The surface we are looking at belongs to an acyl carrier protein from Planctomycetaceae. It is mostly helical, with a strip of leucine, valine, methionine and tyrosine side chains bordered by acidic residues. Our binder, a 72-residue minibinder, lays its third helix along that strip while its first helix reaches one end.

Here is the target: MNVSSRTPEGFPSHCPLCGASVNIEYSEPAGDAPCPNCGFLLWASVELVESITKISLDLLGTTPYAITVDSRFADLNADSLDLVELVMKLEDEYDMQIPDDDYDKIQTIGDVVRYIKVKRRGKGETE

And here is the starting binder: PPSEEAREAIRRKRDRRLREMARRVSNPEFRRVLERFRREVEEILRRPNFTQGDLLRASRPLYLAYRRFLNQ

A model of the two together, with the target as the first chain:
């Protein structure tokens, strides 16, 4: 079967991580497609961004502004204890460890998504 | 480098959060963990430069202890 139930017609029109315009055709069918600019799988990235955004909202409460991949945790009124809780929830949710040395690499929603995708490439090539 | 205003904002939020944790967990052992964290954050805030990562690294032992004592 060459048709993916996860790939709605024309969606996404932009890579959720880097913002590059994309045109997903019906003939890109059973699986996901890599972003031509950054290489991350488009539909998987949409799903992961949504998941991370939901976890972040649940932990930090509602804000008056939409959360995007460029949203910095410092701008979402997160203190260091909020961020530790987020980190530990991510570790549990995605069955991973985030070393202390990597904490400064995680400053935006997008940073978290990219971090998880890189780590999961090292564990499982299909995810 | 972080301004003195930013450093004071961190102190205020820290103190608020620690009072909330102390209200939920009254165990004396946890109180000692709270005081260690308070001292560690103050040492970080005295540095000319510090990062969000410095604060996160200091906060993880406190959070782990908090969760442990809540489950008793």
């Amino acid at each position: 079967m060459n048709v993916s139930s996860r790939t709605p017609e024309g969606f996404p029109s932009h890579c959720p991580l880097c913002g590059a315009s994309v045109n997903i055709e019906y003939s890109e069918p059973a699986g996901d497609a890599p972003c031509p600019n950054c290489g991350f799988l488009l539909w998987a990235s949409v799903e992961l961004v949504e998941s991370i955004t939901k976890i972040s909202l649940d932990l930090l409460g509602t804000t008056p502004y939409a959360i995007t991949v460029d949203s910095r945790f410092a701008d979402l009124n997160a203190d260091s204890l909020d961020l530790v809780e987020l980190v530990m929830k991510l570790e549990d949710e995605y069955d991973m460890q985030i070393p202390d040395d990597d904490y400064d690499k995680i400053q935006t929603i997008g940073d978290v998504v990219r971090y998880i995708k890189v780590k999961r490439r090292g564990k499982g090539e299909t995810e | 480098p972080p301004s003195e205003e930013a450093r004071e904002a961190i102190r205020r939020k820290r103190d608020r959060r620690l009072r909330e944790m102390a209200r939920r967990v009254s165990n004396p052992e946890f109180r000692r963990v709270l005081e260690r964290f308070r001292r560690e954050v103050e040492e970080i805030l005295r540095r000319p430069n510090f990062t969000q990562g410095d604060l996160l690294r200091a906060s993880r032992p406190l959070y782990l202890a908090y969760r442990r004592f809540l489950n008793q």

No experiment stands behind these structures or binding outcomes; all are predictions.

At the start, binder L56, L62, Y63 and L64 cover the strip, which includes target L81, L83, V84, M88 and Y103. Around it, binder R17 pairs with target D79 and D82, binder R57 with target D104, and binder R60 with target E91. Each round edits the best design so far, and we carry the edits forward only if they improve on it.

## Round 1: R17Y and G53V

We compare the R17Y, G53V variant with the starting design, and its predicted binding is far worse. It has no reliable pose, so we can only reason from the old contacts. Tyrosine lacks the charge that pairs binder R17 with target D79 and D82. Valine may crowd the spot where the backbone of binder G53 hydrogen-bonds to target D104. We keep neither edit.

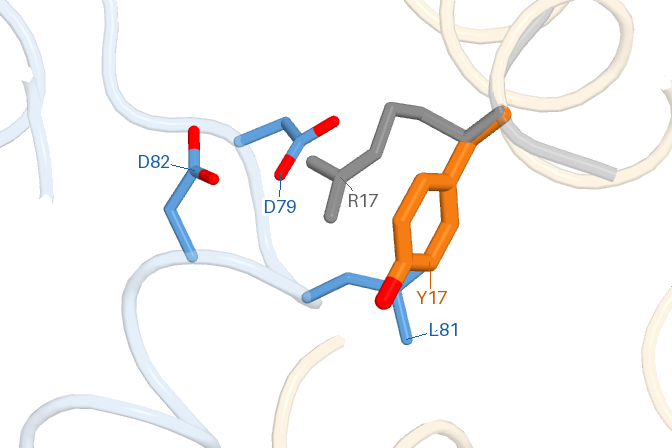
R17Y is overlaid on the earlier pose, with the old side chain gray, the new one orange, and target D79, L81 and D82 blue. The close-ups each come from a single predicted structure, whose polar contacts are dashed; the discussion ignores those that don't recur across predictions.

## Round 2: F37Y and L64E

F37Y with L64E is predicted to be affinity-enhancing, and both edits go forward. Binder position 37, which had no stable contact, now grazes target S80 and L81. The glutamate at 64 rests against target M88, as the leucine did. Nearby, binder S59 gains contact with target V84, and binder R60 with target M88. The helix may sit more snugly, though we cannot credit either edit alone.

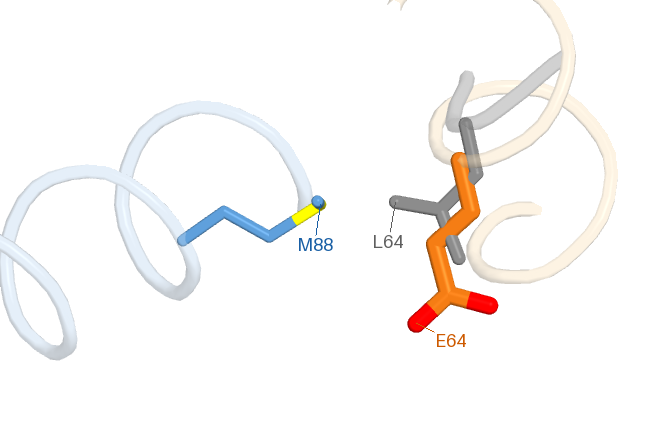
L64E is shown beside target M88.

## Round 3: K13V and R60H

K13V and R60H in the binder greatly weaken predicted binding, so we drop them. Beforehand, binder K13 only brushes target N77 and D79, whereas binder R60 lies against target V84 and M88, pairs with E91 and hydrogen-bonds to Y103. The variant cannot be placed with confidence. Histidine, shorter and mostly uncharged, probably cannot do all of the arginine's jobs.

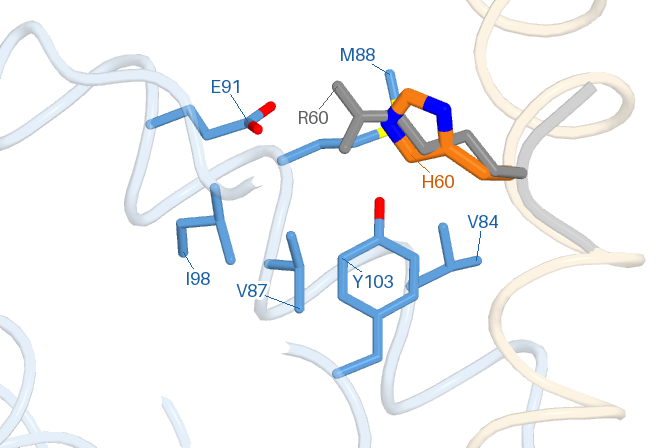
R60H appears among target V84, M88, E91 and Y103.

## Round 4: R17N and G53M

By the prediction, R17N with G53M probably lowers affinity a great deal. No dependable pose emerges, and neither edit stays. Asparagine is polar but cannot replace the salt bridges to target D79 and D82, while methionine adds bulk beside target D104. These two binder positions have again changed together, so either could be responsible.

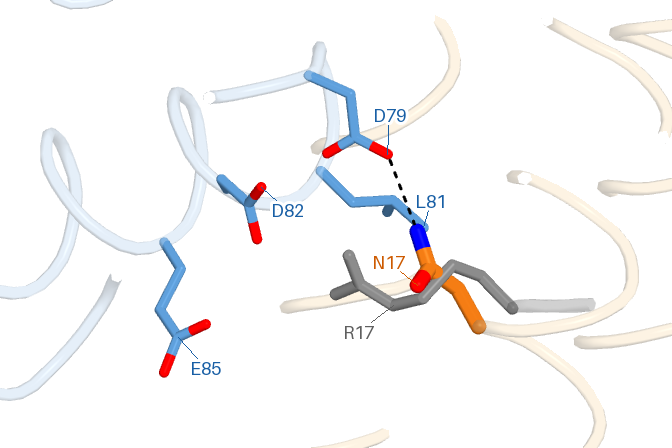
R17N is shown with target D79, L81, D82 and E85.

## Round 5: K13Q and Y63L

K13Q with Y63L is expected to favor complex formation, and this becomes the best design so far. Where the lysine made only glancing contact, binder Q13 lies against target D79 and hydrogen-bonds to it. Binder L63 gives up the tyrosine's hydrogen bond to target E85, but still covers target V84, E85 and M88 and adds L81. Binder L56 also picks up contact with target V84. Both polar and nonpolar fit may contribute.

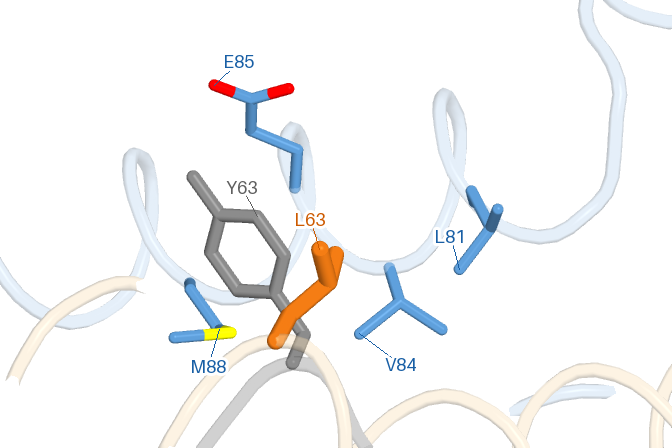
Y63L faces target L81, V84, E85 and M88.

## Round 6: L55F and R57K

Set against the best design so far, the L55F, R57K variant has about equivalent predicted binding, and we do not adopt it. Either side chain at binder position 55 just skims target S80. Binder K57 still touches target D100 but loses the arginine's other contacts, and binder T51 and G53 lose their hydrogen bonds to target D104. The contacts do not explain why this costs so little.

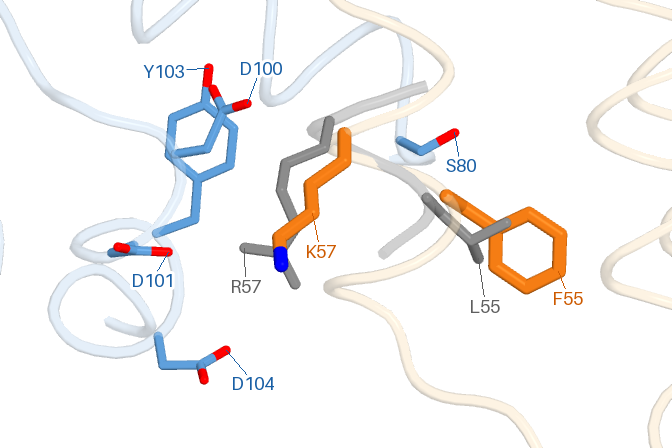
R57K and L55F are shown with target S80, D100, Y103 and D104.

## Round 7: Q52Y and R57Y

The Q52Y, R57Y pair is computed to be affinity-reducing, and we set it aside. Binder Y52 leaves target L83 to lie against target S80 and hydrogen-bond to the backbone there and at D79. Binder Y57 keeps only its packing against target D100, and the bonds from binder T51 and G53 to target D104 disappear. Similar losses were tolerated in round 6, so the cost may come from leaving target L83 or accommodating the rings.

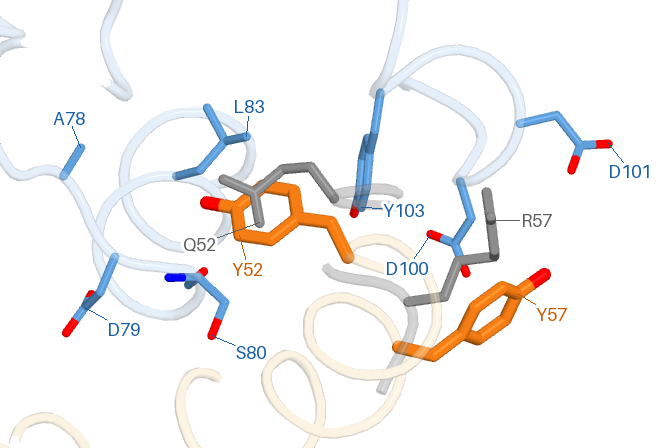
Q52Y and R57Y appear with target D79, S80, L83 and D100.

## Round 8: L55Y and L56W

Putting L55Y and L56W into the binder sharply weakens modelled binding, and neither is kept. Binder Y55 makes fuller contact with target S80. Binder L56 sat among target S80, L83, V84 and Y103; tryptophan loses the first two and reaches target V87. Binder Q52 and R57 also lose contacts, suggesting that the large ring disturbs how the helix seats.

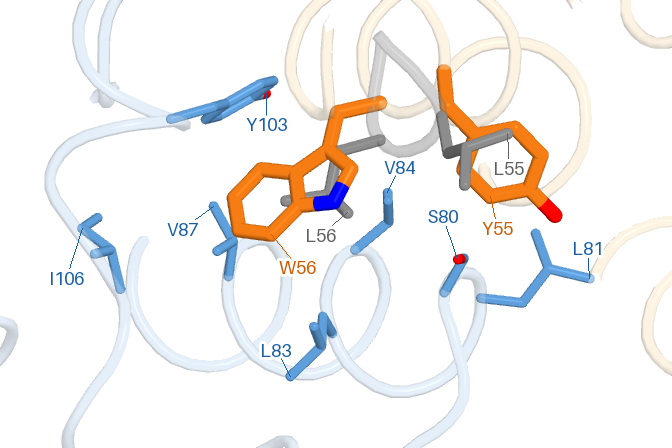
L56W and L55Y are shown against target S80, L83, V84, V87 and Y103.

## Round 9: R17H and L56Y

According to the calculation, R17H with L56Y probably lowers affinity, so both are discarded. Binder H17 still touches target L81, but a hydrogen bond to target D79 replaces the salt bridges. Binder Y56 keeps the leucine's partners, yet binder T51, Q52 and R57 lose contacts, even as binder S59 gains target L81. Lost charge pairing and crowding are both plausible causes.

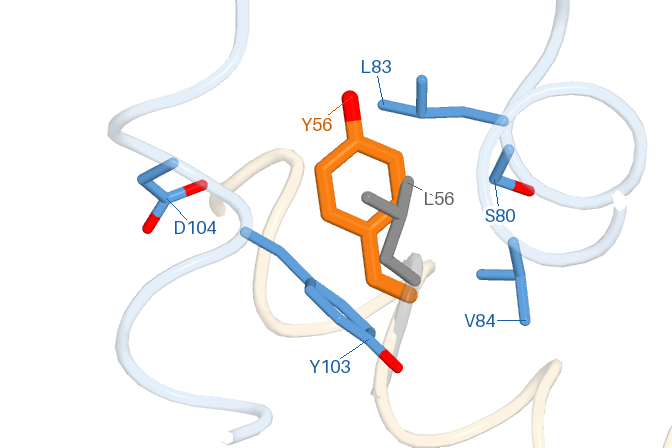
L56Y sits among target S80, L83, V84, Y103 and D104.

## Round 10: M21F and L56M

M21F with L56M likely favors complex formation in the prediction, and we carry both forward. Binder F21 meets target L81 as the methionine did, and binder M56 keeps target S80, L83, V84 and Y103. Binder S59 shifts from target V84 to L81, while binder E64 eases off target M88. These contacts do not clearly explain the gain; perhaps flexible methionine fits its hollow better than branched leucine.

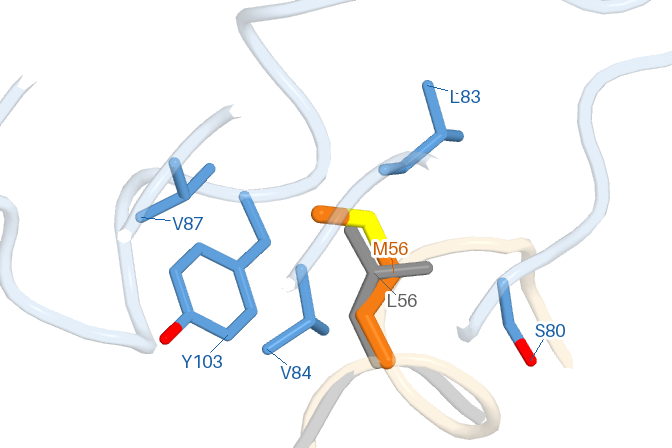
L56M is shown with target S80, L83, V84, V87 and Y103.

## Round 11: F21M and Y37F

The F21M, Y37F variant restores two starting residues, and its predicted binding is about equal to that of the best design so far. Binder M21 still reaches target L81, although binder positions 37 and 62 lose hold of it. This hints that L56M mattered more than M21F in round 10, without isolating it. Binder F21 and Y37 stay.

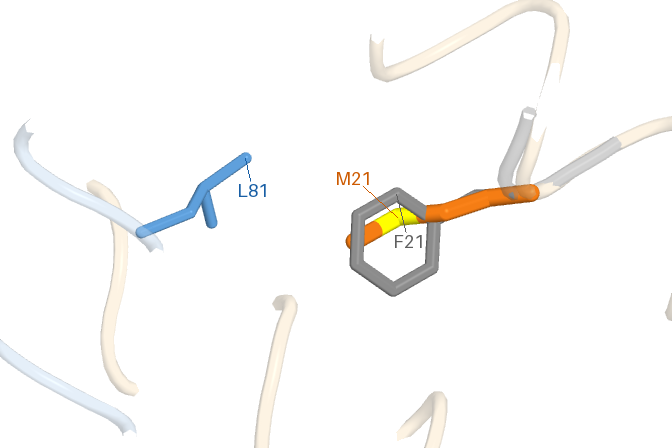
F21M appears next to target L81.

## Round 12: Y37V and R60F

For Y37V with R60F, the prediction is reduced affinity, and we keep neither. Binder V37 no longer reaches target L81, and binder F21 loses it too. Phenylalanine at binder position 60 covers target V84 and M88 but cannot make the salt bridge to target E91 or the hydrogen bond to Y103. Its nonpolar contact apparently does not repay the combined losses.

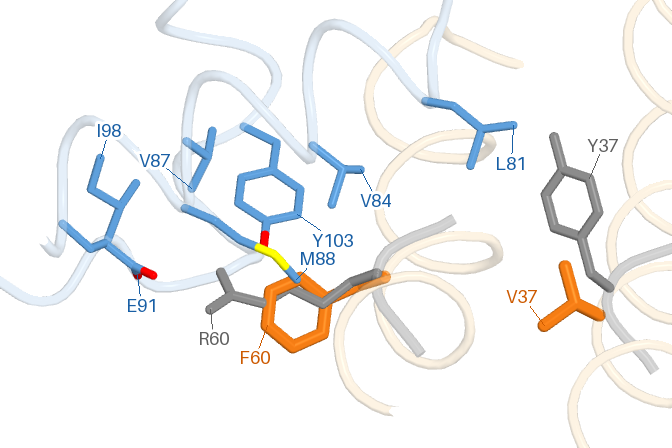
R60F and Y37V are shown with target L81, V84, M88, E91 and Y103.

## Round 13: Q13N and E64R

Q13N and E64R in the binder leave predicted binding about as it is, so the best design so far stands. The shorter asparagine loses the packing against target D79 but preserves the hydrogen bond. Binder position 64 only grazes target M88 with either charge, which may be why the reversal is tolerated.

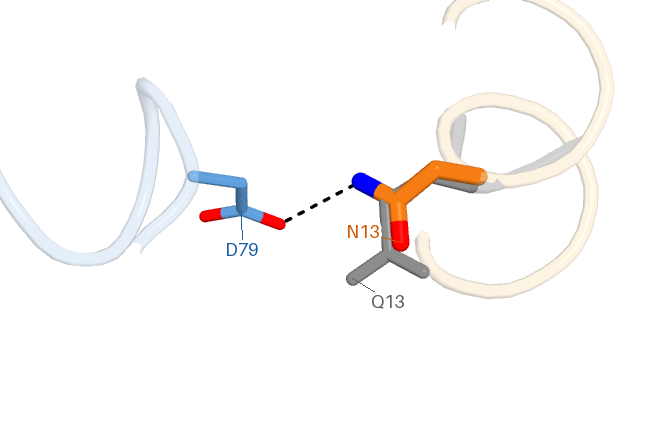
Q13N is shown beside target D79.

## Round 14: M56W and R57W

As modelled, M56W with R57W probably lowers affinity severely, and both are dropped. There is no trustworthy pose to inspect. Tryptophan may overfill the space that binder M56 occupies between target L83, V84 and Y103, consistent with round 8. The second tryptophan adds bulk next door and removes the charge that paired with target D104.

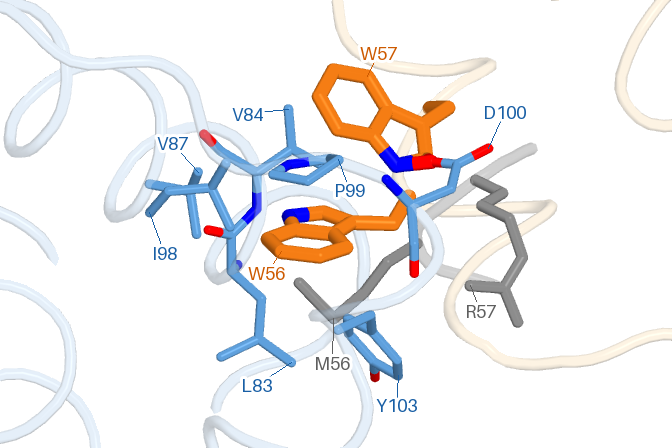
M56W and R57W appear with target L83, V84, D100 and Y103.

## Round 15: R60L and L62Y

R60L with L62Y is expected to strongly disfavor complex formation, and we leave both behind. Binder L60 makes only faint contact with target V84, M88 and Y103 and cannot pair with target E91. Binder Y62 stays on target L81, but binder Y37 loses that residue, and binder R67 loses its salt bridge to target D92. The loss of both charge pairs may loosen this end of the interface.

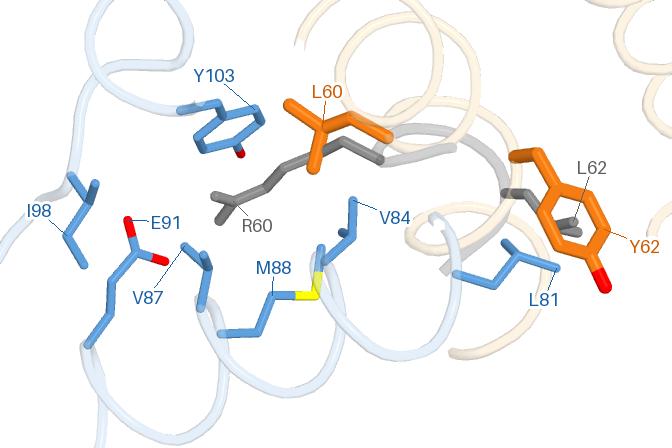
R60L and L62Y are shown with target L81, V84, M88, E91 and Y103.

## Round 16: M56N and L63F

Compared with the best design so far, the M56N, L63F variant is predicted to bind far worse, and it is not kept. Binder N56 retains target V84 and Y103 but loses S80 and L83; it may be too short and polar. Binder F63 keeps the leucine's partners, though its bulk could shift the helix. Binder R60 gains target M88, but binder F21 and Y37 lose target L81, and binder T51 loses its bond to target D104.

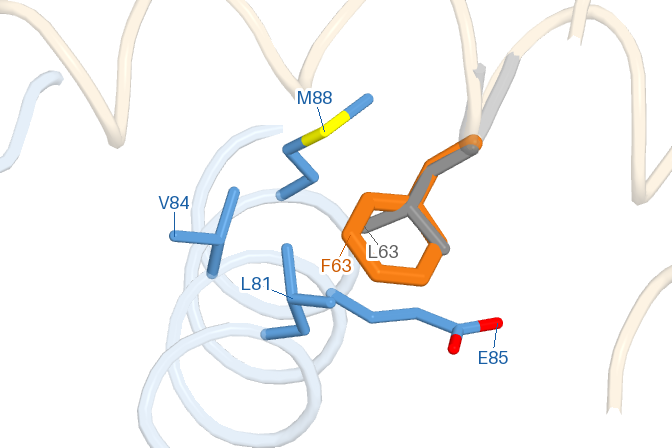
L63F faces target L81, V84, E85 and M88, with the old binder overlaid on the new pose.

## Round 17: M56K and R67Y

M56K with R67Y is computed to be strongly affinity-reducing, so neither goes forward. Binder K56 keeps the methionine's partners and hydrogen-bonds to the backbone of target Y103, but burying a charge there is probably costly. Binder Y67 trades target M88 and the D92 salt bridge for packing and a hydrogen bond with target E85. Binder Q52 also loses target L83, and binder R57 its salt bridge to target D104.

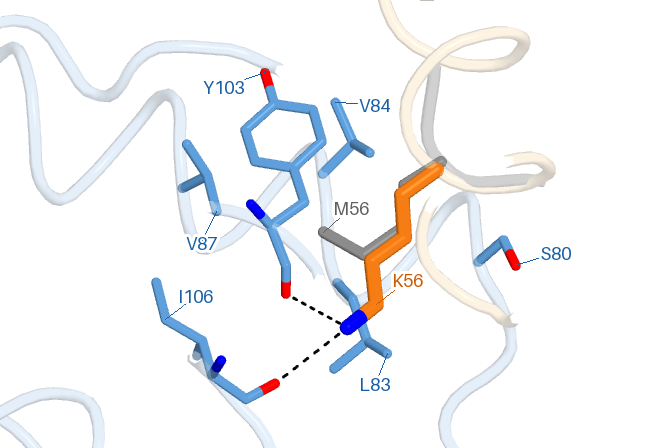
M56K sits among target S80, L83, V84 and Y103.

## What this target wants

The best design overall comes from round 10: PPSEEAREAIRRQRDRRLREFARRVSNPEFRRVLERYRREVEEILRRPNFTQGDLMRASRPLLEAYRRFLNQ

It carries K13Q, M21F, F37Y, L56M, Y63L and L64E. Its interface is modelled with confidence, and it is predicted to bind far better than the start.

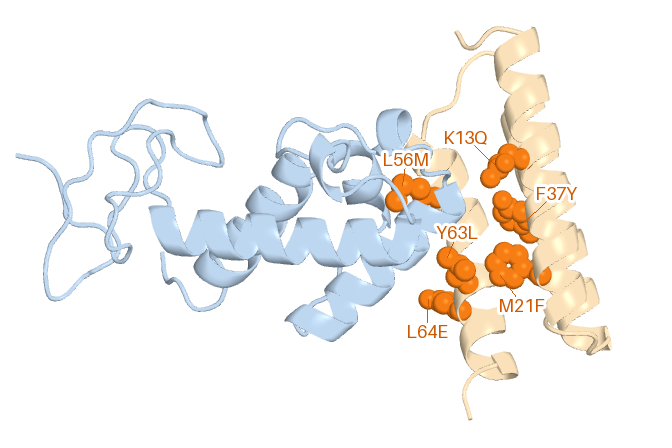
The final complex shows the target in pale blue and the binder in pale orange, with side chains changed from the start as orange spheres.

The predictions favor medium-sized nonpolar side chains at the center: methionine at binder position 56 against target L83, V84 and Y103, and leucine at binder position 63 across target L81, V84 and M88. Binder F21, Y37 and L62 surround target L81, though methionine at 21 with phenylalanine at 37 serves about as well.

At the acidic rim, they favor keeping binder R17 for target D79 and D82, binder R60 for target E91 and Y103, and binder R67 for target D92. An amide at binder position 13 suits target D79, and glycine at 53 seems the safest choice beside target D104. Binder position 57 tolerates arginine or lysine, and 64 accepts either charge.

Because the edits came in pairs, these preferences are inferences. With that caution, the predictions favor avoiding large rings, short polar groups or charge at binder position 56, added bulk at 53, aromatics at 57, and the loss of arginine at 17 or 60.